An arginine on a helix of the target lay among aromatic, aliphatic and acidic side chains of the starting nanobody. The target was the B12-binding domain of an uncharacterized 20.5 kDa protein from the bchF-crtJ intergenic region of Rhodobacter capsulatus. All structures and binding effects described here were computed, not measured.

Target sequence: GATVLLIVPPGEQHTLGALIVAMELRRRGVSVRIVFAPGLSDLSRLMATTRFDAALITVGSMDRVEICAKLVKTLSSLTKGRMRVAIGGAIVSQRAEALARTGADLVTNDLSLVISEFSLV

Starting nanobody: QWQLVESGGGLVQAGGSLRLSCTASGRTFSTKFIGWYRQTAGNEREWVAFIFRSGHPLYADSVKGRFTISRDNAKNTVYLQMNSLKPEDTAVYYCARIGYDEEEDGLVDYWGQGTPVTVSS

Predicted starting complex, target first:
């Protein structure tokens, strides 16, 4: 199966939610590496040492649009726009348009949609 | 040279339908999403709908159930089917695209010139 980088943004305190997402992805046959509050050097090292098929940024209910934009831009720059990036979490229902404008390839709370649209299994 | 060309606007009676098109021409770039916005005089542009490269759509609450966004990637075209039109839908409708541009080494967005829609009661 595919390998996904699951990103919990800086300042996010919903670590249990991220672990639940990782467990559900693994149950469906997706390999998952979780990273908490990564900086540029962390992401650069991860991209250099592991082949990831996609990234999923998970956010809680707090407005994280600016942080998500920075992460999407960083991932795009490191992979020359080739990596597919999804954003999920509770804030999606309120800020979907703003999150999409970060340049993410998908904004949804539906893990099945992420799996099917990114062909992860 | 890049162009976004909107078409399909016009005058329609309340309850009627219109189909807007947005076609990109010029050099090819990877599109992350394409969306429709609308603007009335003296107001900021309001998000209406957008569609990801995968075909997954999102809608503003004000148009949900009445508007449908779709894309034809072979024609490099996105459509907005607007049904059950109301006078409140009167605006200039703008197409916007965001994608990765290799020459700019980053995400770039482009806007069309707008197509006016008038819904009379």
């Amino acid at each position: 199966g595919a390998t996904v980088l699951l990103i919990v943004p800086p300042g996010e305190q919903h670590t249990l939610g991220a672990l639940i997402v990782a467990m559900e992805l693994r149950r469906r046959g997706v390999s998952v590496r979780i990273v908490f509050a990564p900086g540029l050097s962390d992401l650069s090292r991860l991209m250099a040492t592991t082949r990831f098929d996609a990234a999923l940024i998970t956010v809680g209910s707090m407005d994280r649009v600016e942080i998500c934009a920075k992460l999407v831009k960083t991932l795009s720059s490191l992979t020359k726009g080739r990596m597919r990036v999804a954003i999920g979490g509770a804030i999606v229902s309120q800020r979907a348009e703003a999150l999409a404008r970060t340049g993410a390839d998908l904004v949804t709370n539906d893990l099945s949609l992420v799996i099917s649209e990114f062909s992860l299994v | 040279q890049w162009q976004l060309v909107e078409s399909g606007g016009g005058l329609v009676q309340a309850g009627g339908s219109l189909r807007l098109s947005c076609t990109a021409s010029g050099r090819t770039f990877s599109t992350k999403f394409i969306g429709w916005y609308r603007q009335t005089a003296g107001n900021e542009r309001e998000w209406v709908a957008f569609i990801f490269r995968s075909g997954h759509p999102l809608y503003a609450d004000s148009v949900k159930g009445r508007f449908t966004i779709s894309r034809d990637n072979a024609k490099n075209t996105v459509y907005l089917q607007m049904n059950s039109l109301k006078p409140e839908d009167t605006a200039v409708y703008y197409c916007a695209r965001i994608g990765y541009d290799e020459e700019e080494d980053g995400l770039v967005d482009y806007w069309g010139q707008g197509t006016p829609v008038t819904v009379s009661s």

Numbering ran sequentially along each chain, not by an antibody scheme. The arginine, target Arg101, met binder Phe33, Tyr37, Ile98 and Asp109.

Round 1 changed Leu58 to Asn in CDR2 and Asp105 to Gly in CDR3, and the result was predicted to bind more tightly. Leu58 had grazed target Ala96 and Val107, whereas neither new residue held a contact. Elsewhere, binder Lys32 gained a hydrogen bond to the backbone of target Gly81, and binder Leu107 settled against target Lys73 and Ser76, suggesting an indirect benefit. Both mutations entered the working design.

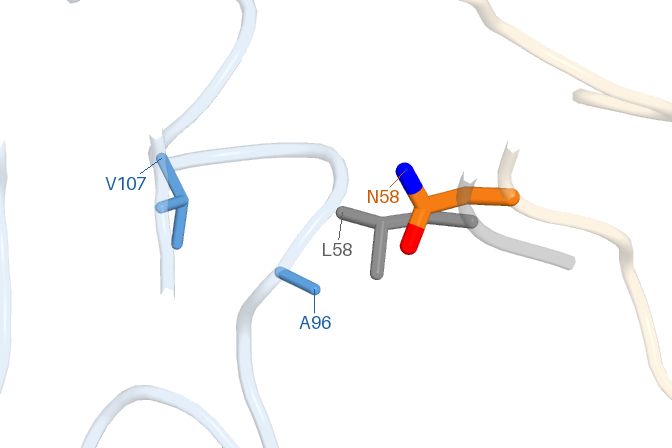
Leu58 to Asn near target Ala96 and Val107, with the old side chain gray, the new one orange and target residues blue. The close-ups each come from a single predicted structure, whose polar contacts are dashed; the text goes by what most predictions agree on, which may be fewer bonds.

In round 2, binder Gly106 to Asp came out slightly ahead in the prediction. Where glycine had made no lasting contact, the carboxylate formed a salt bridge with target Lys73, the likely source of the gain. It was kept.

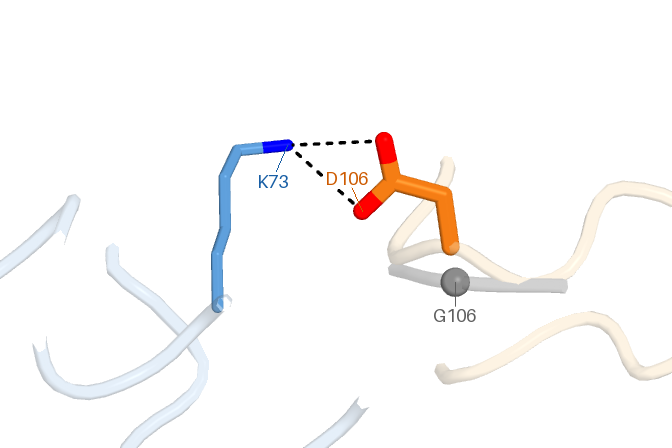
Binder Gly106 to Asp, with target Lys73.

Round 3, Ile98 to Leu, left predicted binding about the same. Both isomers rested on target Arg101. Binder Tyr100 gained a backbone hydrogen bond to that arginine while Tyr37 lost its bond to it, among shifts that may have cancelled out. Ile98 stayed.

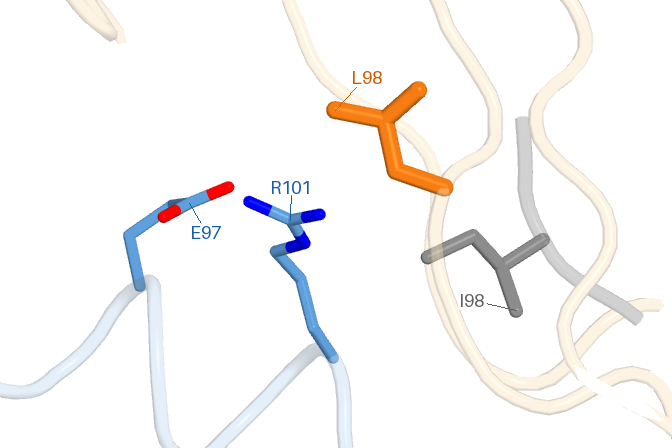
Ile98 to Leu near target Glu97 and Arg101, with the old binder overlaid on the new pose.

Ser54 to Tyr, in round 4, gave a poorer predicted binder. This CDR2 position still touched target Glu117 and now hydrogen-bonded to target Arg84, but Arg101 lost its hydrogen bond with binder Tyr37 and its salt bridge with Asp109. Reaching outward may have cost more central interactions, and serine was retained.

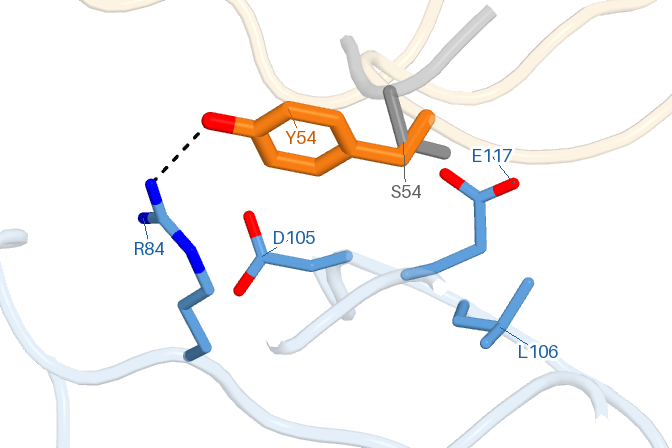
Ser54 to Tyr, with target Arg84, Asp105, Leu106 and Glu117.

Round 5 tried Phe33 to Tyr in CDR1, which finished about level in the prediction. Either ring lay against target Ala100 and Arg101. The hydroxyl added a hydrogen bond to target Glu97, perhaps only repaying the cost of shedding water. It was not adopted.

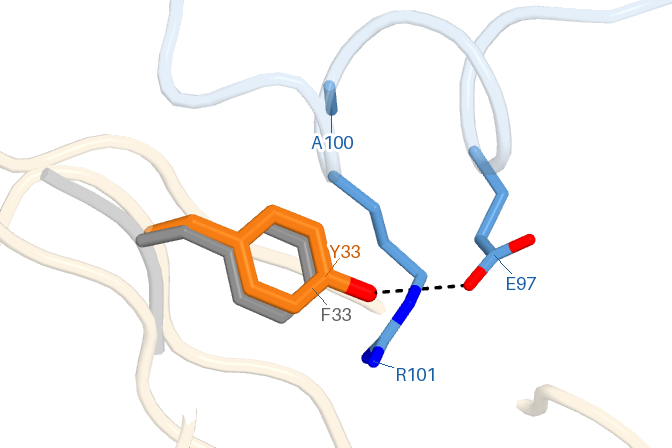
Phe33 to Tyr, with target Glu97, Ala100 and Arg101.

Round 6 combined Phe52 to Trp, Leu107 to Arg and Asp109 to Ser, and was predicted to bind far more weakly. No reliable pose emerged. Phe52 had fitted against target Ala100, Asp105, Leu106 and Val107, Leu107 had brushed the surface around target Lys73, and Asp109 had paired with Arg101. Crowding, charge repulsion or the missing salt bridge could each have contributed. All were dropped.

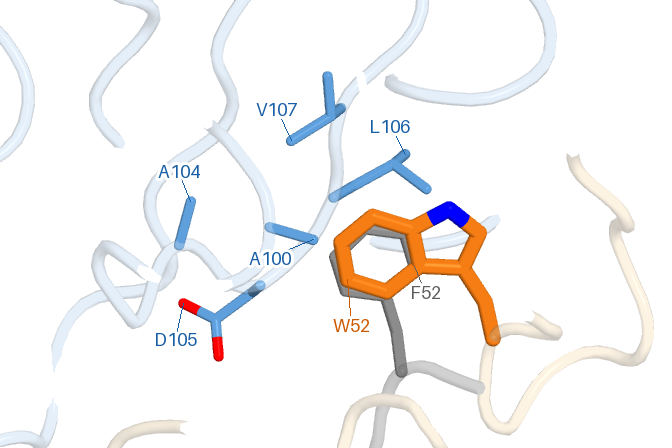
Phe52 to Trp, with target Ala100, Ala104, Asp105, Leu106 and Val107.

In round 7, Ser30 to Asn, Tyr100 to Trp and Glu104 to Leu made a slightly better predicted binder. Trp100 kept the tyrosine's contacts with target Ser76, Lys80 and Gly81, adding Ser77 and a hydrogen bond to the Lys80 backbone. Asn30 just reached Gly81, while binder position 104 remained unengaged. The larger ring plausibly helped, though it was not tested alone. All three were carried forward.

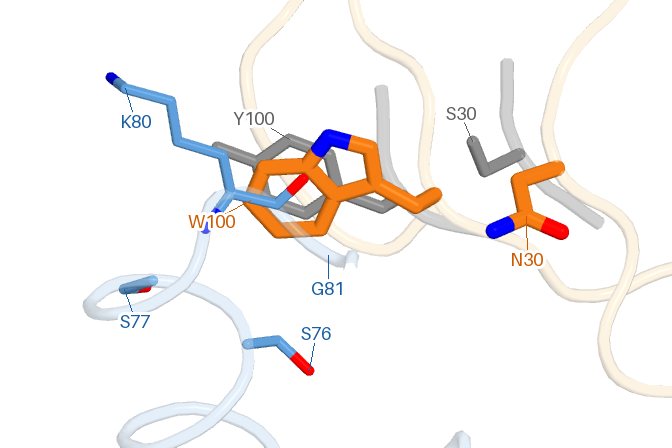
Tyr100 to Trp and Ser30 to Asn, with target Ser76, Ser77, Lys80 and Gly81.

Round 8 repeated Phe33 to Tyr on the updated working design, and it came out behind in the prediction. The ring still met target Ala100 and Arg101, but no bond to Glu97 appeared, and binder Lys32 lost its packing against target Asp105. An unpartnered hydroxyl may have been a liability. Phe33 remained.

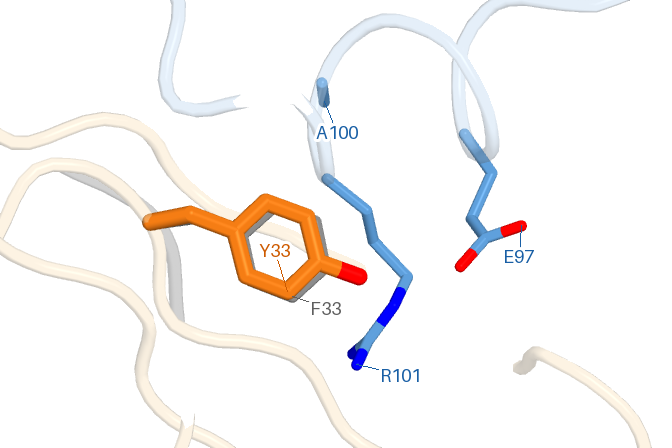
Phe33 to Tyr beside target Glu97, Ala100 and Arg101.

Thr31 to Ile, Asn58 to Val and Ile98 to Gln, in round 9, produced a far poorer predicted binder. It could not be placed with confidence and was discarded. Of the replaced residues, only Ile98 had steadily touched the target, at Arg101. Losing that nonpolar surface was a plausible cause, but could not be separated from the other mutations.

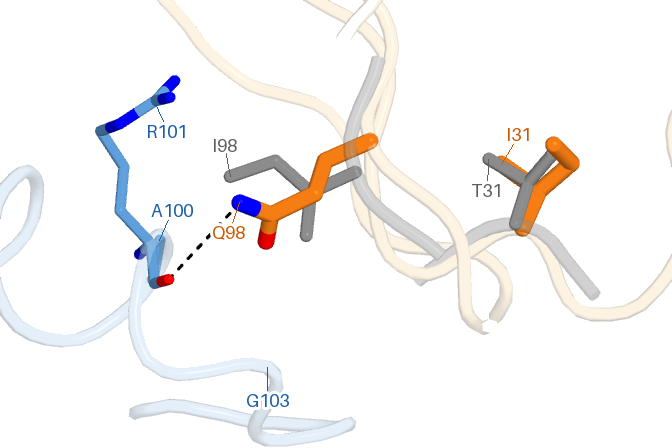
Ile98 to Gln and Thr31 to Ile, with target Ala100, Arg101 and Gly103.

With Phe33 to Asn alone, round 10 fell far behind in the prediction. No dependable complex was modelled. The small polar amide presumably could not replace a ring covering target Ala100 and Arg101, and the working design kept phenylalanine.

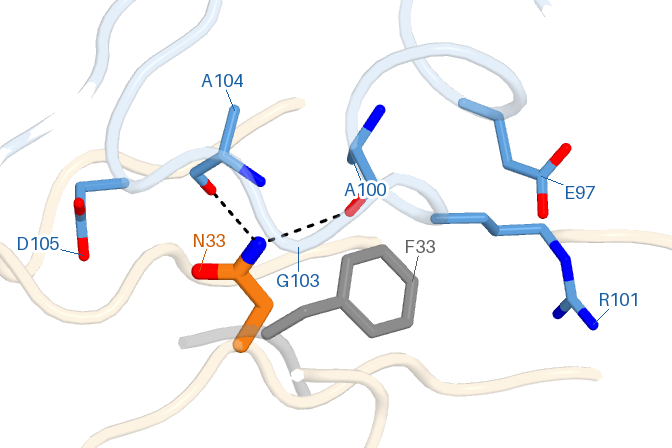
Phe33 to Asn, with target Glu97, Ala100, Arg101, Gly103, Ala104 and Asp105.

Round 11 returned binder Gly105 to Asp and was predicted to bind slightly more tightly. Unlike the glycine, or the starting aspartate, this residue touched target Ser77 and hydrogen-bonded to it. Binder Glu102 also gained a salt bridge with target Arg82, although Trp100 lost its bond to the Lys80 backbone. The intervening CDR3 mutations may have repositioned the loop. The reversion was kept.

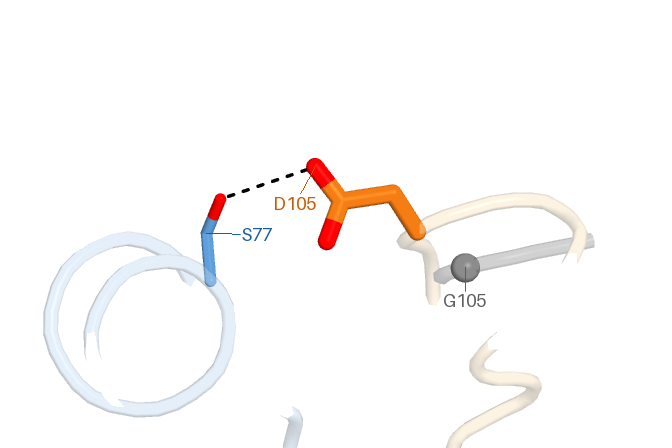
Binder Gly105 to Asp, with target Ser77.

Round 12 paired Ile98 to Glu with Asp106 to Glu, giving a much poorer predicted binder. Glu98 stayed against target Arg101, adding a salt bridge to it and a hydrogen bond to the target Gly103 backbone, but Glu106 lost the pairing with target Lys73. That loss, or the cost of burying a charge at position 98, may have outweighed the new bonds. Neither was retained.

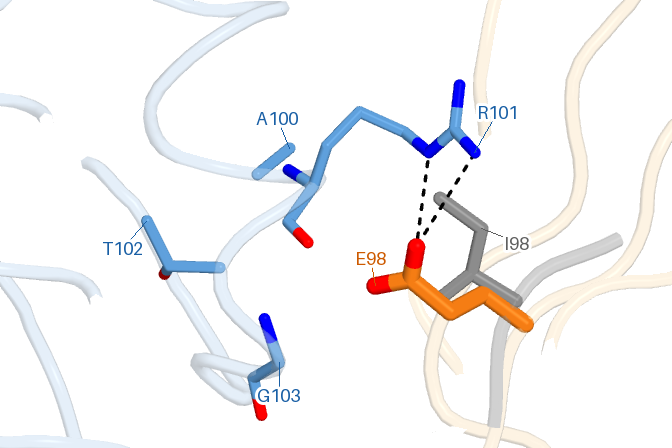
Ile98 to Glu, with target Ala100, Arg101, Thr102 and Gly103.

In round 13, a design with Arg53 to Ser, Gly99 to Val and Glu102 to Pro was predicted to bind more weakly. Ser53 removed a positive charge near target Arg84, and position 99 still made no lasting contact. Pro102 gave up the glutamate's contacts with target Lys80 and Arg82, while binder Asn30 lost a hydrogen bond to the Gly81 backbone and Ser54 left target Glu117. These losses possibly outweighed the relieved repulsion, and the set was rejected.

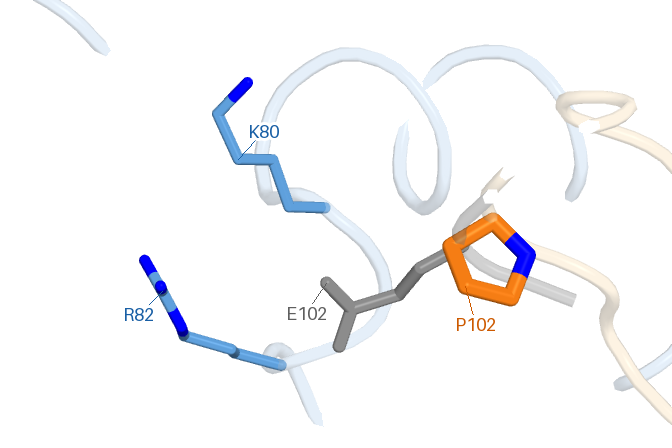
Glu102 to Pro, with target Lys80 and Arg82.

Round 14 introduced Ile98 to Leu, Glu102 to Pro and binder Asp105 to Pro, and came out behind in the prediction. Leu98 preserved the packing against target Arg101, but the prolines forfeited contacts with target Lys80, Arg82 and Ser77, with Pro105 only skimming Lys73. Binder Trp100 slipped off Ser76 and Ser77, and Asn30 again lost its bond to Gly81, suggesting a loosened edge. The working design was unchanged.

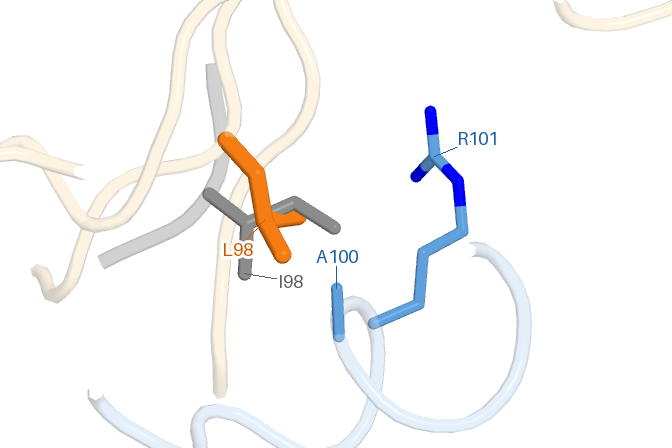
Ile98 to Leu, with target Ala100 and Arg101.

Round 15 brought together Ile34 to Asp, Ile98 to Leu and Glu102 to Pro, and was predicted to bind far more tightly. Position 34 held no target contact before or after, Leu98 lay against Arg101 as isoleucine had, and Pro102 again gave up target Lys80 and Arg82. Binder Lys32 gained a hydrogen bond to the target Gly103 backbone, as it had in some poorer variants, and Trp100 left Ser77. The contacts did not explain the gain. Relative to round 14, this design both added Asp34 and retained binder Asp105, so neither earned sole credit. All three mutations were kept.

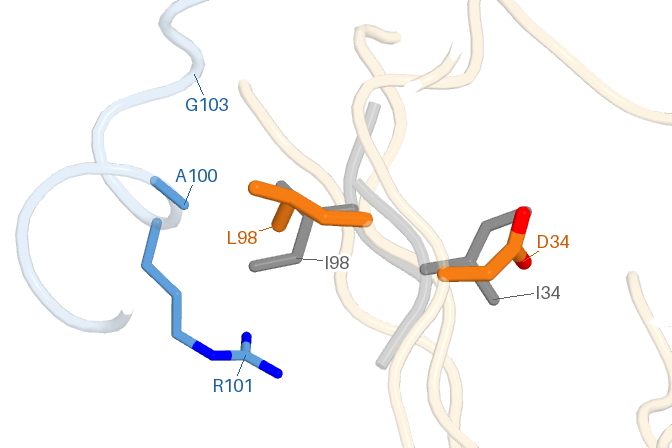
Ile98 to Leu and Ile34 to Asp, with target Ala100, Arg101 and Gly103.

That design was the best overall, with a confidently modelled interface and far tighter predicted binding than the start.

Final nanobody: QWQLVESGGGLVQAGGSLRLSCTASGRTFNTKFDGWYRQTAGNEREWVAFIFRSGHPNYADSVKGRFTISRDNAKNTVYLQMNSLKPEDTAVYYCARLGWDPELDDLVDYWGQGTPVTVSS

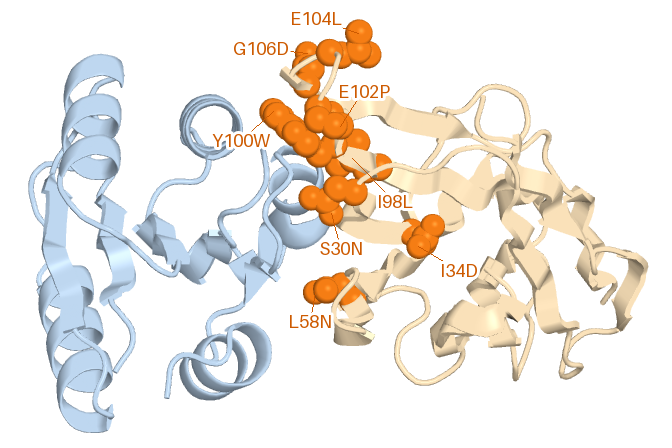
The final complex, with the target pale blue, the binder pale orange and side chains differing from the start shown as orange spheres.

The predictions favored a binder that surrounded target Arg101 with phenylalanine at position 33, leucine or isoleucine at 98, a hydrogen-bonding Tyr37 and an acidic Asp109. Binder Trp47, Phe50 and Phe52 supplied aromatic packing across the neighboring surface, and Lys32 paired with target Asp105, though none was varied alone. In CDR3, the predictions slightly preferred aspartates at 105 and 106, facing target Ser77 and Lys73, and the favored designs carried a large aromatic at 100 against target Ser76 and Gly81. Asp34 belonged to the best combination, for unclear reasons.

The predictions argued against asparagine at binder position 33, found no benefit in tyrosine there, and disfavored tyrosine at 54. Polar or charged residues at 98, a longer acid at 106 and removal of Asp109 also warranted caution, though each appeared only in combination. Extra bonds did not reliably improve predicted binding, particularly when existing contacts with target Arg101 or Lys73 were lost.